Target, D,D-heptose 1,7-bisphosphate phosphatase from Bacillales: MKAFFLDRDGVINESHHVNRAKDLVLLPGVPEAIRMLGELGYETFVVTNQGGVGLGYMTKRDLERIHRYMKQLIEEGGGKLREIRACIHKPRHGCGCRKPKPGMLLDLIMRYDIDRTQSFMVGDRDVDIEAGQAASVRAVFIGEKAPAGIEPDFVYPSLYEAVKELHNQGILQA

Starting minibinder: QKLTIEEKIKRLDKLSDQAVQLKHSDKNPSKEFEKVLHRFFDAYERFAEKVDKGASDEEINEFFELANELFKKLEKLANQ

Modelled complex:
């Protein structure tokens, strides 16, 4: 199995004000990008830090509602998510799952027998690149320029551009 | 007064608890309150990440001060 691991905030949705499903706004071209990945034989996963649950300002049920709505919007555009993994621990909890630790990626890789060499981690922050590389997965930074001291394998302005350009360059093999 | 990193952590933990209480006490919060609340917790999370990475005092303090500013704004909105 070959996979794309996507951060949620700043990759799938706008990174502001997502306490309720109605606050979720998809970034342009996200469902289409995920559909294209599926057509190329990639399974798509979400790997997100959602420490608001552990901090107490959001419930697990609130997060579940948000993710159900996100999945619905993506499916309406023809995309499919295999699994959504969230670290719900507050910062400094000492867990193994909160990015930049690779725990969520390593668990998915083991459970689905994912080929790391054909797989990608996509994120808009240094912690995403670090988590992907710690799991030996090529890392795609979403933004204008990668943070200093971090060396992602690729840099693109959006998930849609990343998928389109990686495909056009023959890097995404069906 | 300069706070140690550990004192800054305790300060933001206290403000986090207070922010949750403010949210709980308002059954129909304004859009602006919700926006500021989210920004406050994002600043707290970024502060914690910078501490864990051993970032510079300047980087750590940037998010500490941002979280304090957002909390003051949150209190003001809660008292409207």
């Amino acid at each position: 199995m070959k996979a794309f691991f996507l951060d949620r905030d700043g990759v799938i949705n706008e990174s502001h004000h997502v306490n309720r499903a109605k606050d979720l706004v998809l970034l342009p071209g996200v469902p289409e990008a995920i559909r294209m990945l599926g057509e190329l034989g990639y399974e798509t996963f979400v790997v997100t830090n959602q420490g608001g649950v552990g901090l107490g300002y959001m419930t697990k049920r609130d997060l579940e509602r948000i993710h159900r709505y996100m999945k619905q919007l993506i499916e309406e555009g023809g995309g499919k998510l295999r699994e959504i993994r969230a670290c719900i621990h507050k910062p400094r909890h000492g867990c193994g799952c909160r990015k930049p630790k690779p725990g969520m990626l390593l668990d998915l890789i083991m459970r689905y027998d994912i080929d790391r060499t054909q797989s990608f981690m996509v994120g808009d922050r240094d912690v995403d690149i670090e988590a992907g590389q710690a799991a030996s997965v090529r890392a795609v930074f979403i933004g204008e320029k990668a943070p200093a001291g971090i060396e992602p394998d690729f840099v693109y302005p959006s998930l849609y551009e990343a998928v389109k350009e990686l495909h056009n360059q023959g890097i995404l093999q069906a | 007064q300069k706070l140690t990193i550990e004192e800054k952590i305790k300060r933001l933990d206290k403000l986090s608890d207070q922010a949750v209480q403010l949210k709980h006490s308002d059954k129909n919060p304004s859009k602006e309150f919700e926006k500021v609340l989210h920004r406050f917790f994002d600043a707290y999370e970024r502060f914690a990440e910078k501490v864990d990475k051993g970032a510079s005092d300047e980087e750590i303090n940037e998010f500490f001060e941002l979280a304090n500013e957002l909390f003051k704004k949150l209190e003001k909105l809660a008292n409207q």

All structures and binding effects described here came from computation rather than measurement.

## Variant 1: K50F

The K50F variant was predicted to associate with the target as readily as the parent sequence, here the starting design. On helix 2, K50 had only grazed target D126, and phenylalanine found no lasting partner. Binder R46 gained a salt bridge to D126 while E49 lost one to target R125. Position 50 appeared peripheral.

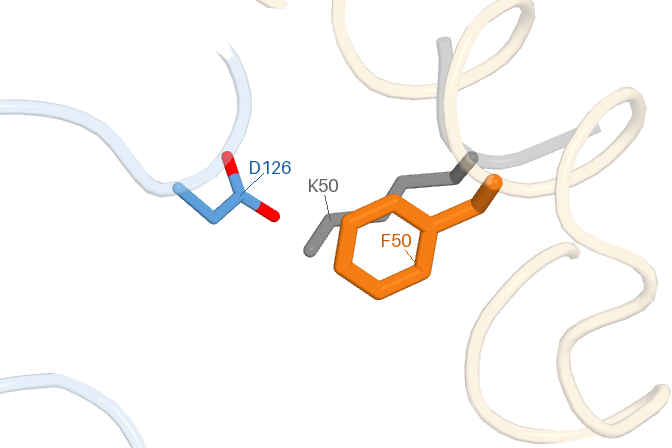
K50F near target D126, with the old side chain gray, the new one orange and target residues blue. These views use one predicted model apiece and draw its polar contacts as dashes; the discussion ignores those that don't recur across predictions.

## Variant 2: E34D + H38D + R46E

Carrying E34D + H38D + R46E, the binder formed a modelled interaction that roughly matched the parent's. D38 added hydrogen bonds to target H17, N19 and Y57, but the shorter D34 gave up its bond to N19. E46 removed a repulsion with target R125 yet hardly reached it. Gains and losses may have cancelled.

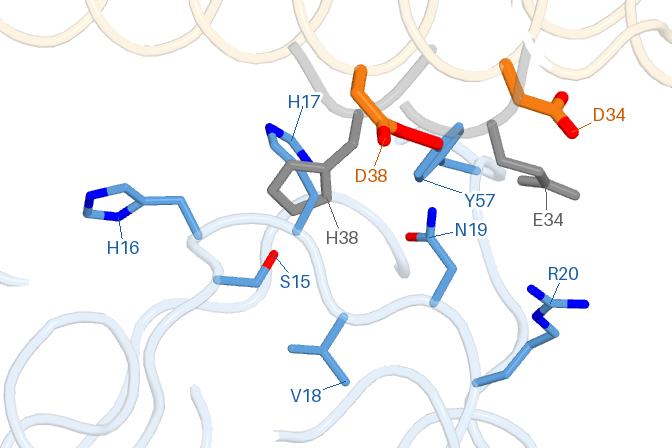
H38D and E34D beside target H16, H17, N19 and Y57.

## Variant 3: K53R

Following K53R, the target was expected to be bound about as well as before. Arginine kept lysine's salt bridges to target D126 and E130, suggesting that either positive side chain suited this acidic patch.

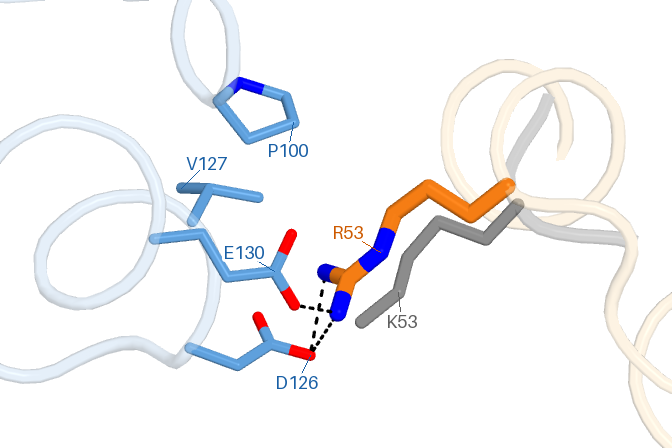
K53R with target D126, V127 and E130.

## Variant 4: I9V + H38N + A48F

I9V + H38N + A48F gave a better predicted binder, which became the parent sequence. N38 traded packing on target H16 for a hydrogen bond to N19, while still resting on H17. F48 offered a larger surface to target P91 and R92, which alanine had already touched. Position 9, on helix 1, remained marginal. No substitution could be credited individually.

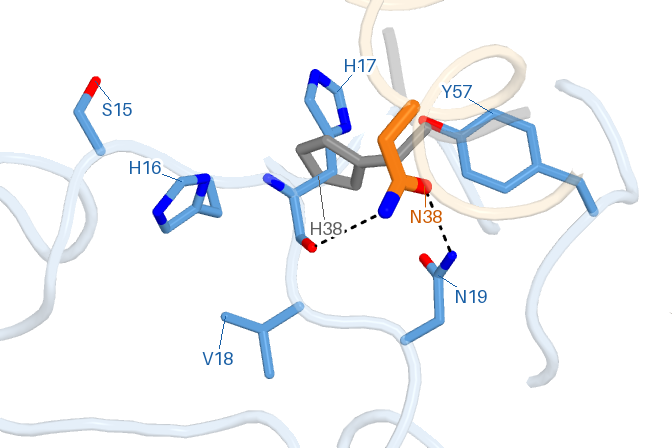
H38N among target H16, H17, N19 and Y57.

## Variant 5: F41R

As a variant of the parent sequence, F41R was a far stronger binder in the model and was carried forward. Phenylalanine had lain against target L55 and Y57. Arginine packed against H17 and Y57 and hydrogen-bonded to H17 and N19, while binder V20 and H24 gained contacts with target G56 and Y57. The site seemed to reward a side chain combining a nonpolar stem with a polar tip.

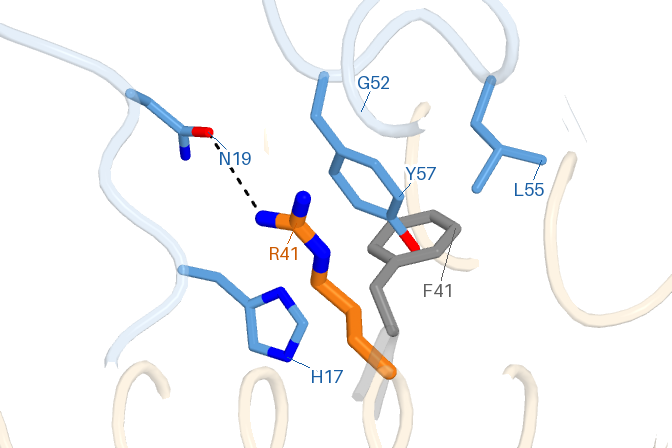
F41R with target H17, N19, L55 and Y57.

## Variant 6: R41L + E49A + D52N

The R41L + E49A + D52N variant was predicted to associate far less readily than the parent. Leucine preserved the packing at 41 but could not hydrogen-bond to target H17 or N19. A49 and N52 lost salt bridges to target R125 and R92, respectively. Any of these polar losses could have contributed.

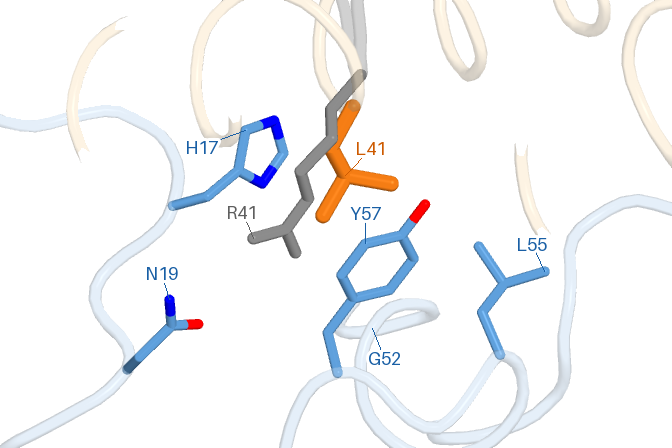
R41L near target H17, N19 and Y57.

## Variant 7: V20Q

Carrying V20Q, the binder formed a weaker computed interaction than the parent. Like valine, glutamine lay against target G56 and Y57, but binder H24 and L37 lost their packing on Y57. A compact hydrophobic residue probably fitted this part of helix 1 better than a longer, polar one.

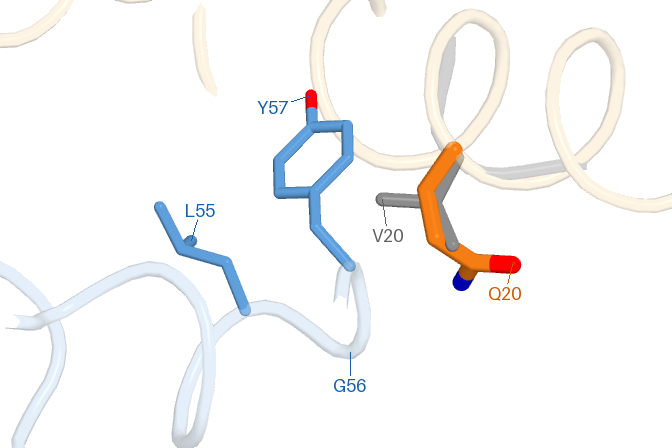
V20Q against target L55, G56 and Y57.

## Variant 8: E6S + A19D + R41N

Following E6S + A19D + R41N, the target was expected to be bound far worse, and no reliable arrangement of the complex emerged. Serine could not reproduce E6's salt bridge to target R92, D19 put a charge near target Y57, and N41 lacked arginine's reach. These were possible causes only.

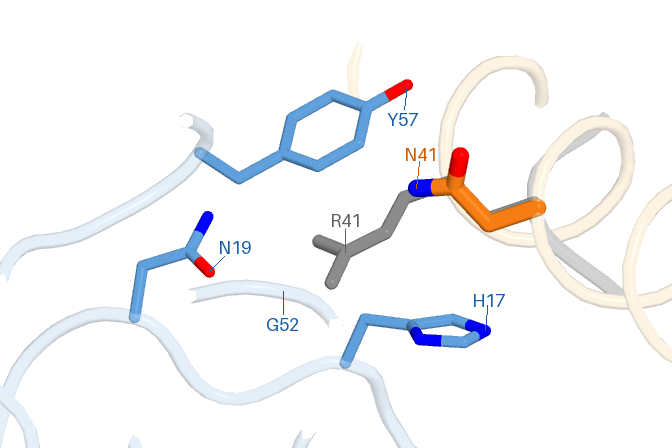
R41N laid onto the parent's pose, near target H17, N19 and Y57.

## Variant 9: E6W + V9I + A19V

E6W + V9I + A19V made a worse predicted binder. Tryptophan replaced the salt bridge to target R92 with a glancing contact, and I9 stayed as marginal as valine. V19 gained packing on target Y57, which apparently did not compensate.

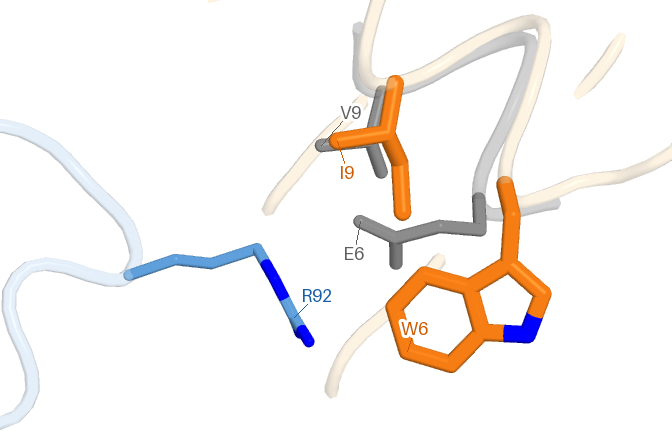
E6W and V9I near target R92.

## Variant 10: D42L

Relative to the parent sequence, D42L was a weaker binder in the model. Leucine packed against target H17 where aspartate had hydrogen-bonded to it. Binder R41 also lost its bond to H17, although N38 and E45 formed new ones. A polar partner for the histidine seemed preferable at 42.

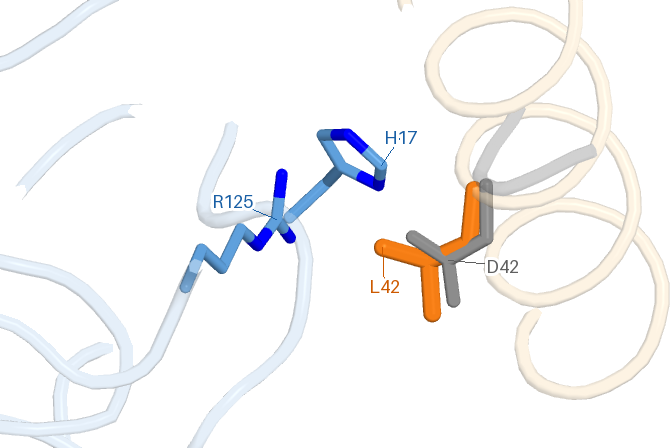
D42L with target H17 and R125.

## Variant 11: S16L + H24S + R41Q

The S16L + H24S + R41Q variant was predicted to associate far less readily, and its placement on the target was uncertain. H24 had packed on target Y57 and hydrogen-bonded to the G56 backbone, a combination difficult for little serine. Leucine added bulk near target L55, and glutamine shortened position 41. Their effects could not be separated.

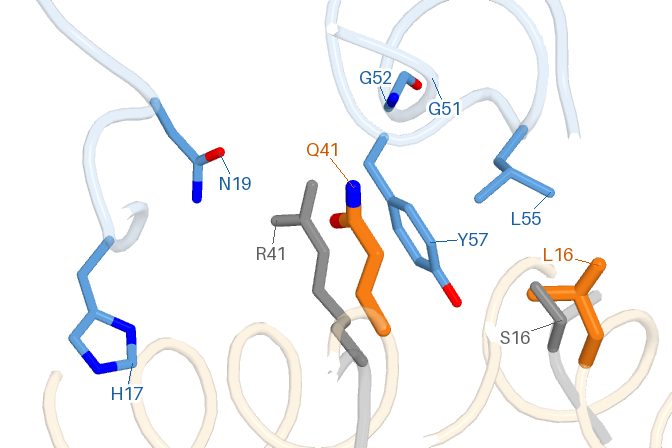
R41Q and S16L near target H17, N19, L55 and Y57.

## Variant 12: E45Q

Carrying E45Q, the binder formed a weaker modelled interaction than the parent. Glutamate had made a salt bridge to target R125, whereas glutamine only brushed H17, R98 and R125. Since the two side chains are similar in size, the missing negative charge was the likely cause.

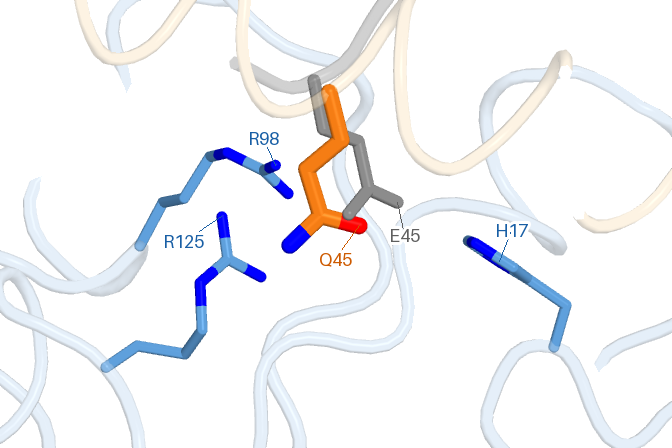
E45Q between target H17, R98 and R125.

## Variant 13: R41E

Following R41E, the target was expected to be bound about as well as by the parent, which was retained. Despite the reversed charge, glutamate still packed against target H17 and Y57 and hydrogen-bonded to N19, although the bond to H17 disappeared. The benefit at 41 therefore seemed to come from packing and reaching N19, rather than from positive charge.

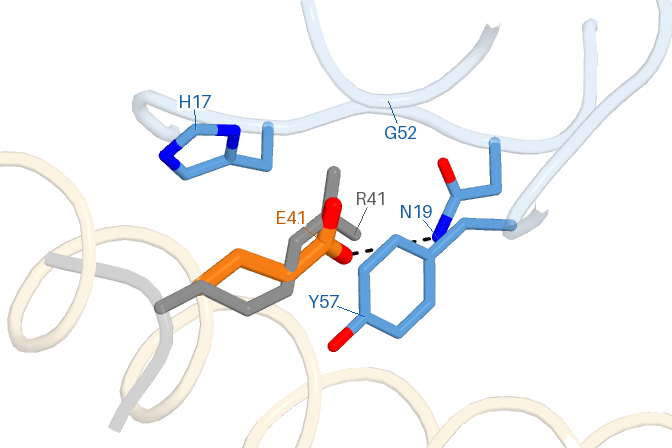
R41E with target H17, N19 and Y57.

## Variant 14: K23Y

K23Y yielded a better predicted binder and became the new parent sequence. On helix 1, lysine had scarcely reached target N19 and Y57. Tyrosine packed against Y57 and hydrogen-bonded to N19, its ring and hydroxyl plausibly serving both neighbors at once. The gain came despite binder E45 losing its salt bridge to target R125.

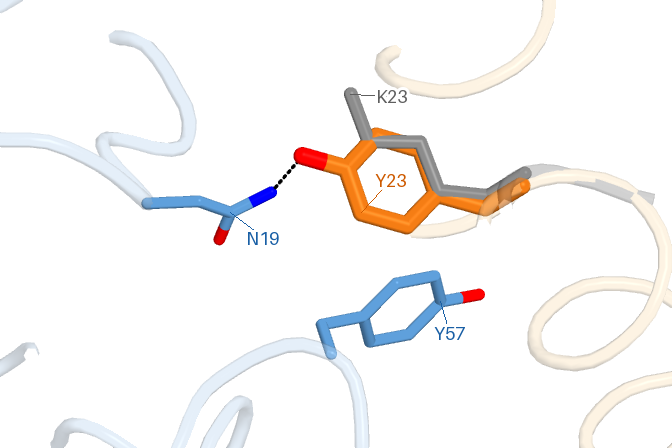
K23Y beside target N19 and Y57.

## Variant 15: N38I + R41K + E49L

As a variant of this parent, N38I + R41K + E49L was a weaker binder in the model. I38 extended its packing from target H17 to H16, but K41 hydrogen-bonded to H17 instead of N19. L49 exchanged the salt bridge to target R125 for packing on P100, and binder K53 lost its bridge to target D126. The added hydrophobic contacts apparently did not repay the polar losses.

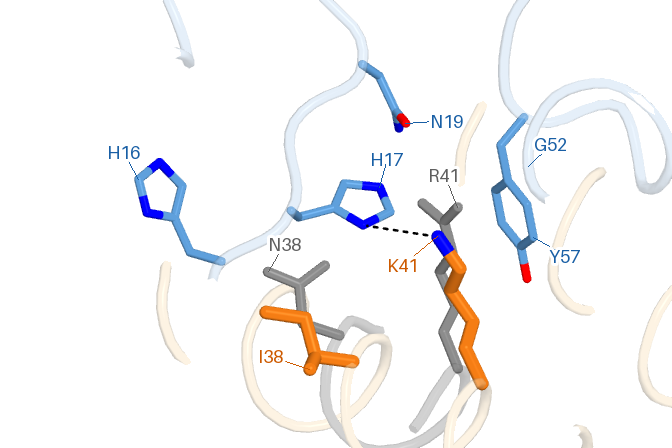
R41K and N38I among target H16, H17, N19 and Y57.

## Variant 16: E6R + L37Q + F40V

The E6R + L37Q + F40V variant was predicted to associate less readily than the parent. Position 6 had no persistent target contact before or after. Q37 kept leucine's packing on target Y57 and added a hydrogen bond, while V40 lost a faint contact with Y57. These contacts did not explain the decline, although shrinking F40 might have loosened the binder's own core.

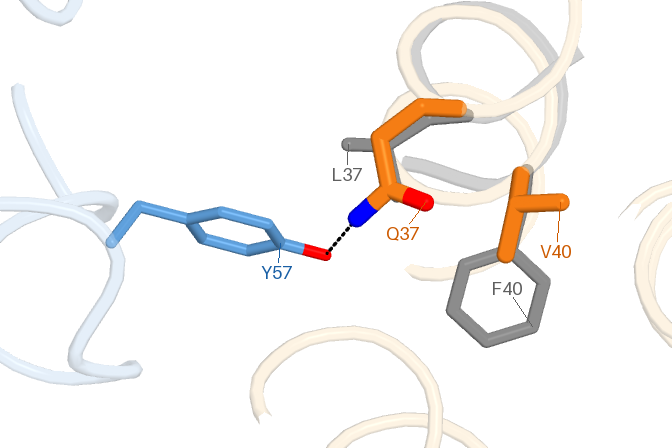
L37Q and F40V near target Y57.

## Variant 17: E49D

Carrying E49D, the binder formed a computed interaction that roughly matched the parent's, and the substitution was not kept. Aspartate preserved the salt bridge to target R125 and the packing on V127, added a bridge to R98, and avoided glutamate's close approach to acidic D126. Either acid seemed adequate here.

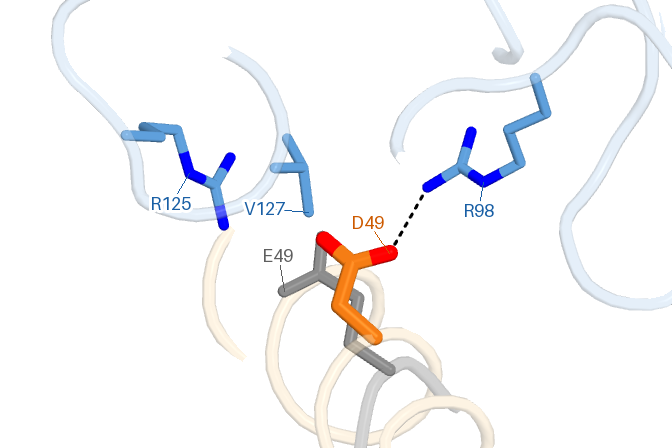
E49D with target R98, R125 and V127.

## Variant 18: S16Y + E45D + R46K

Following S16Y + E45D + R46K, the target was expected to be bound far worse, with no dependable binding geometry. The helix 2 substitutions preserved their charges near target R125. Tyrosine greatly enlarged a serine that had just skimmed target L55 and Y57, so crowding was plausible but unproven.

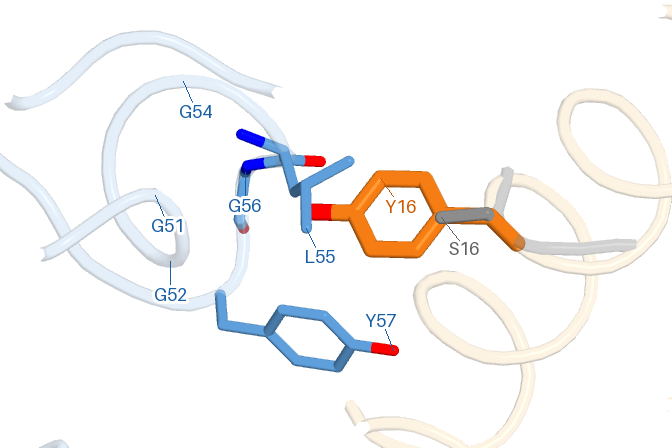
S16Y laid onto the parent's pose, beside target L55, G56 and Y57.

## The best design and what the target favored

The best design came from variant 14 and carried I9V + K23Y + H38N + F41R + A48F. Its interface was confidently modelled, and it was predicted to bind far better than the starting design.

Final sequence: QKLTIEEKVKRLDKLSDQAVQLYHSDKNPSKEFEKVLNRFRDAYERFFEKVDKGASDEEINEFFELANELFKKLEKLANQ

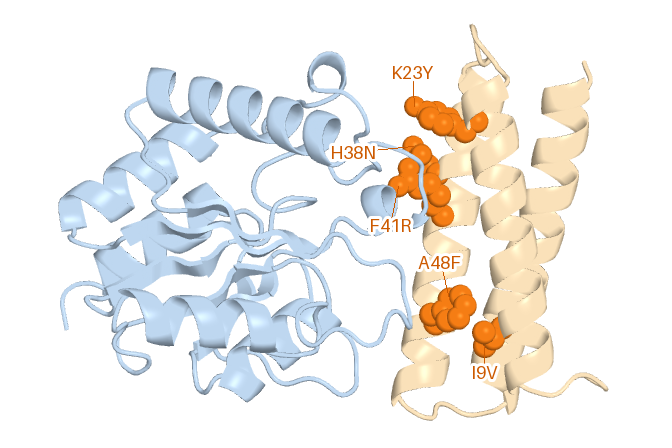
The final complex, with the target pale blue, the binder pale orange and side chains that differ from the start as orange spheres.

The predictions favored surrounding target Y57 with binder V20, Y23, H24, L37 and R41. The clearest gains came from side chains that both packed there and hydrogen-bonded to target N19: tyrosine at 23, and arginine at 41, where glutamate served about equally. Position 20 preferred a compact hydrophobic residue, and position 42 a polar partner for target H17, on which binder N38 also rested.

Further along helix 2, the aromatic Y44 and F48 covered target L55, P91 and R92, although neither was tested alone. The models favored acids at 45 and 49, near target R98 and R125, and lysine or arginine at 53, opposite target D126 and E130.

They argued against glutamine at 20, leucine at 42 and neutralizing 45. On weaker evidence from combined substitutions, they also discouraged bulk at 16, removing the acid at 49, and side chains at 41 that failed to bond to target N19.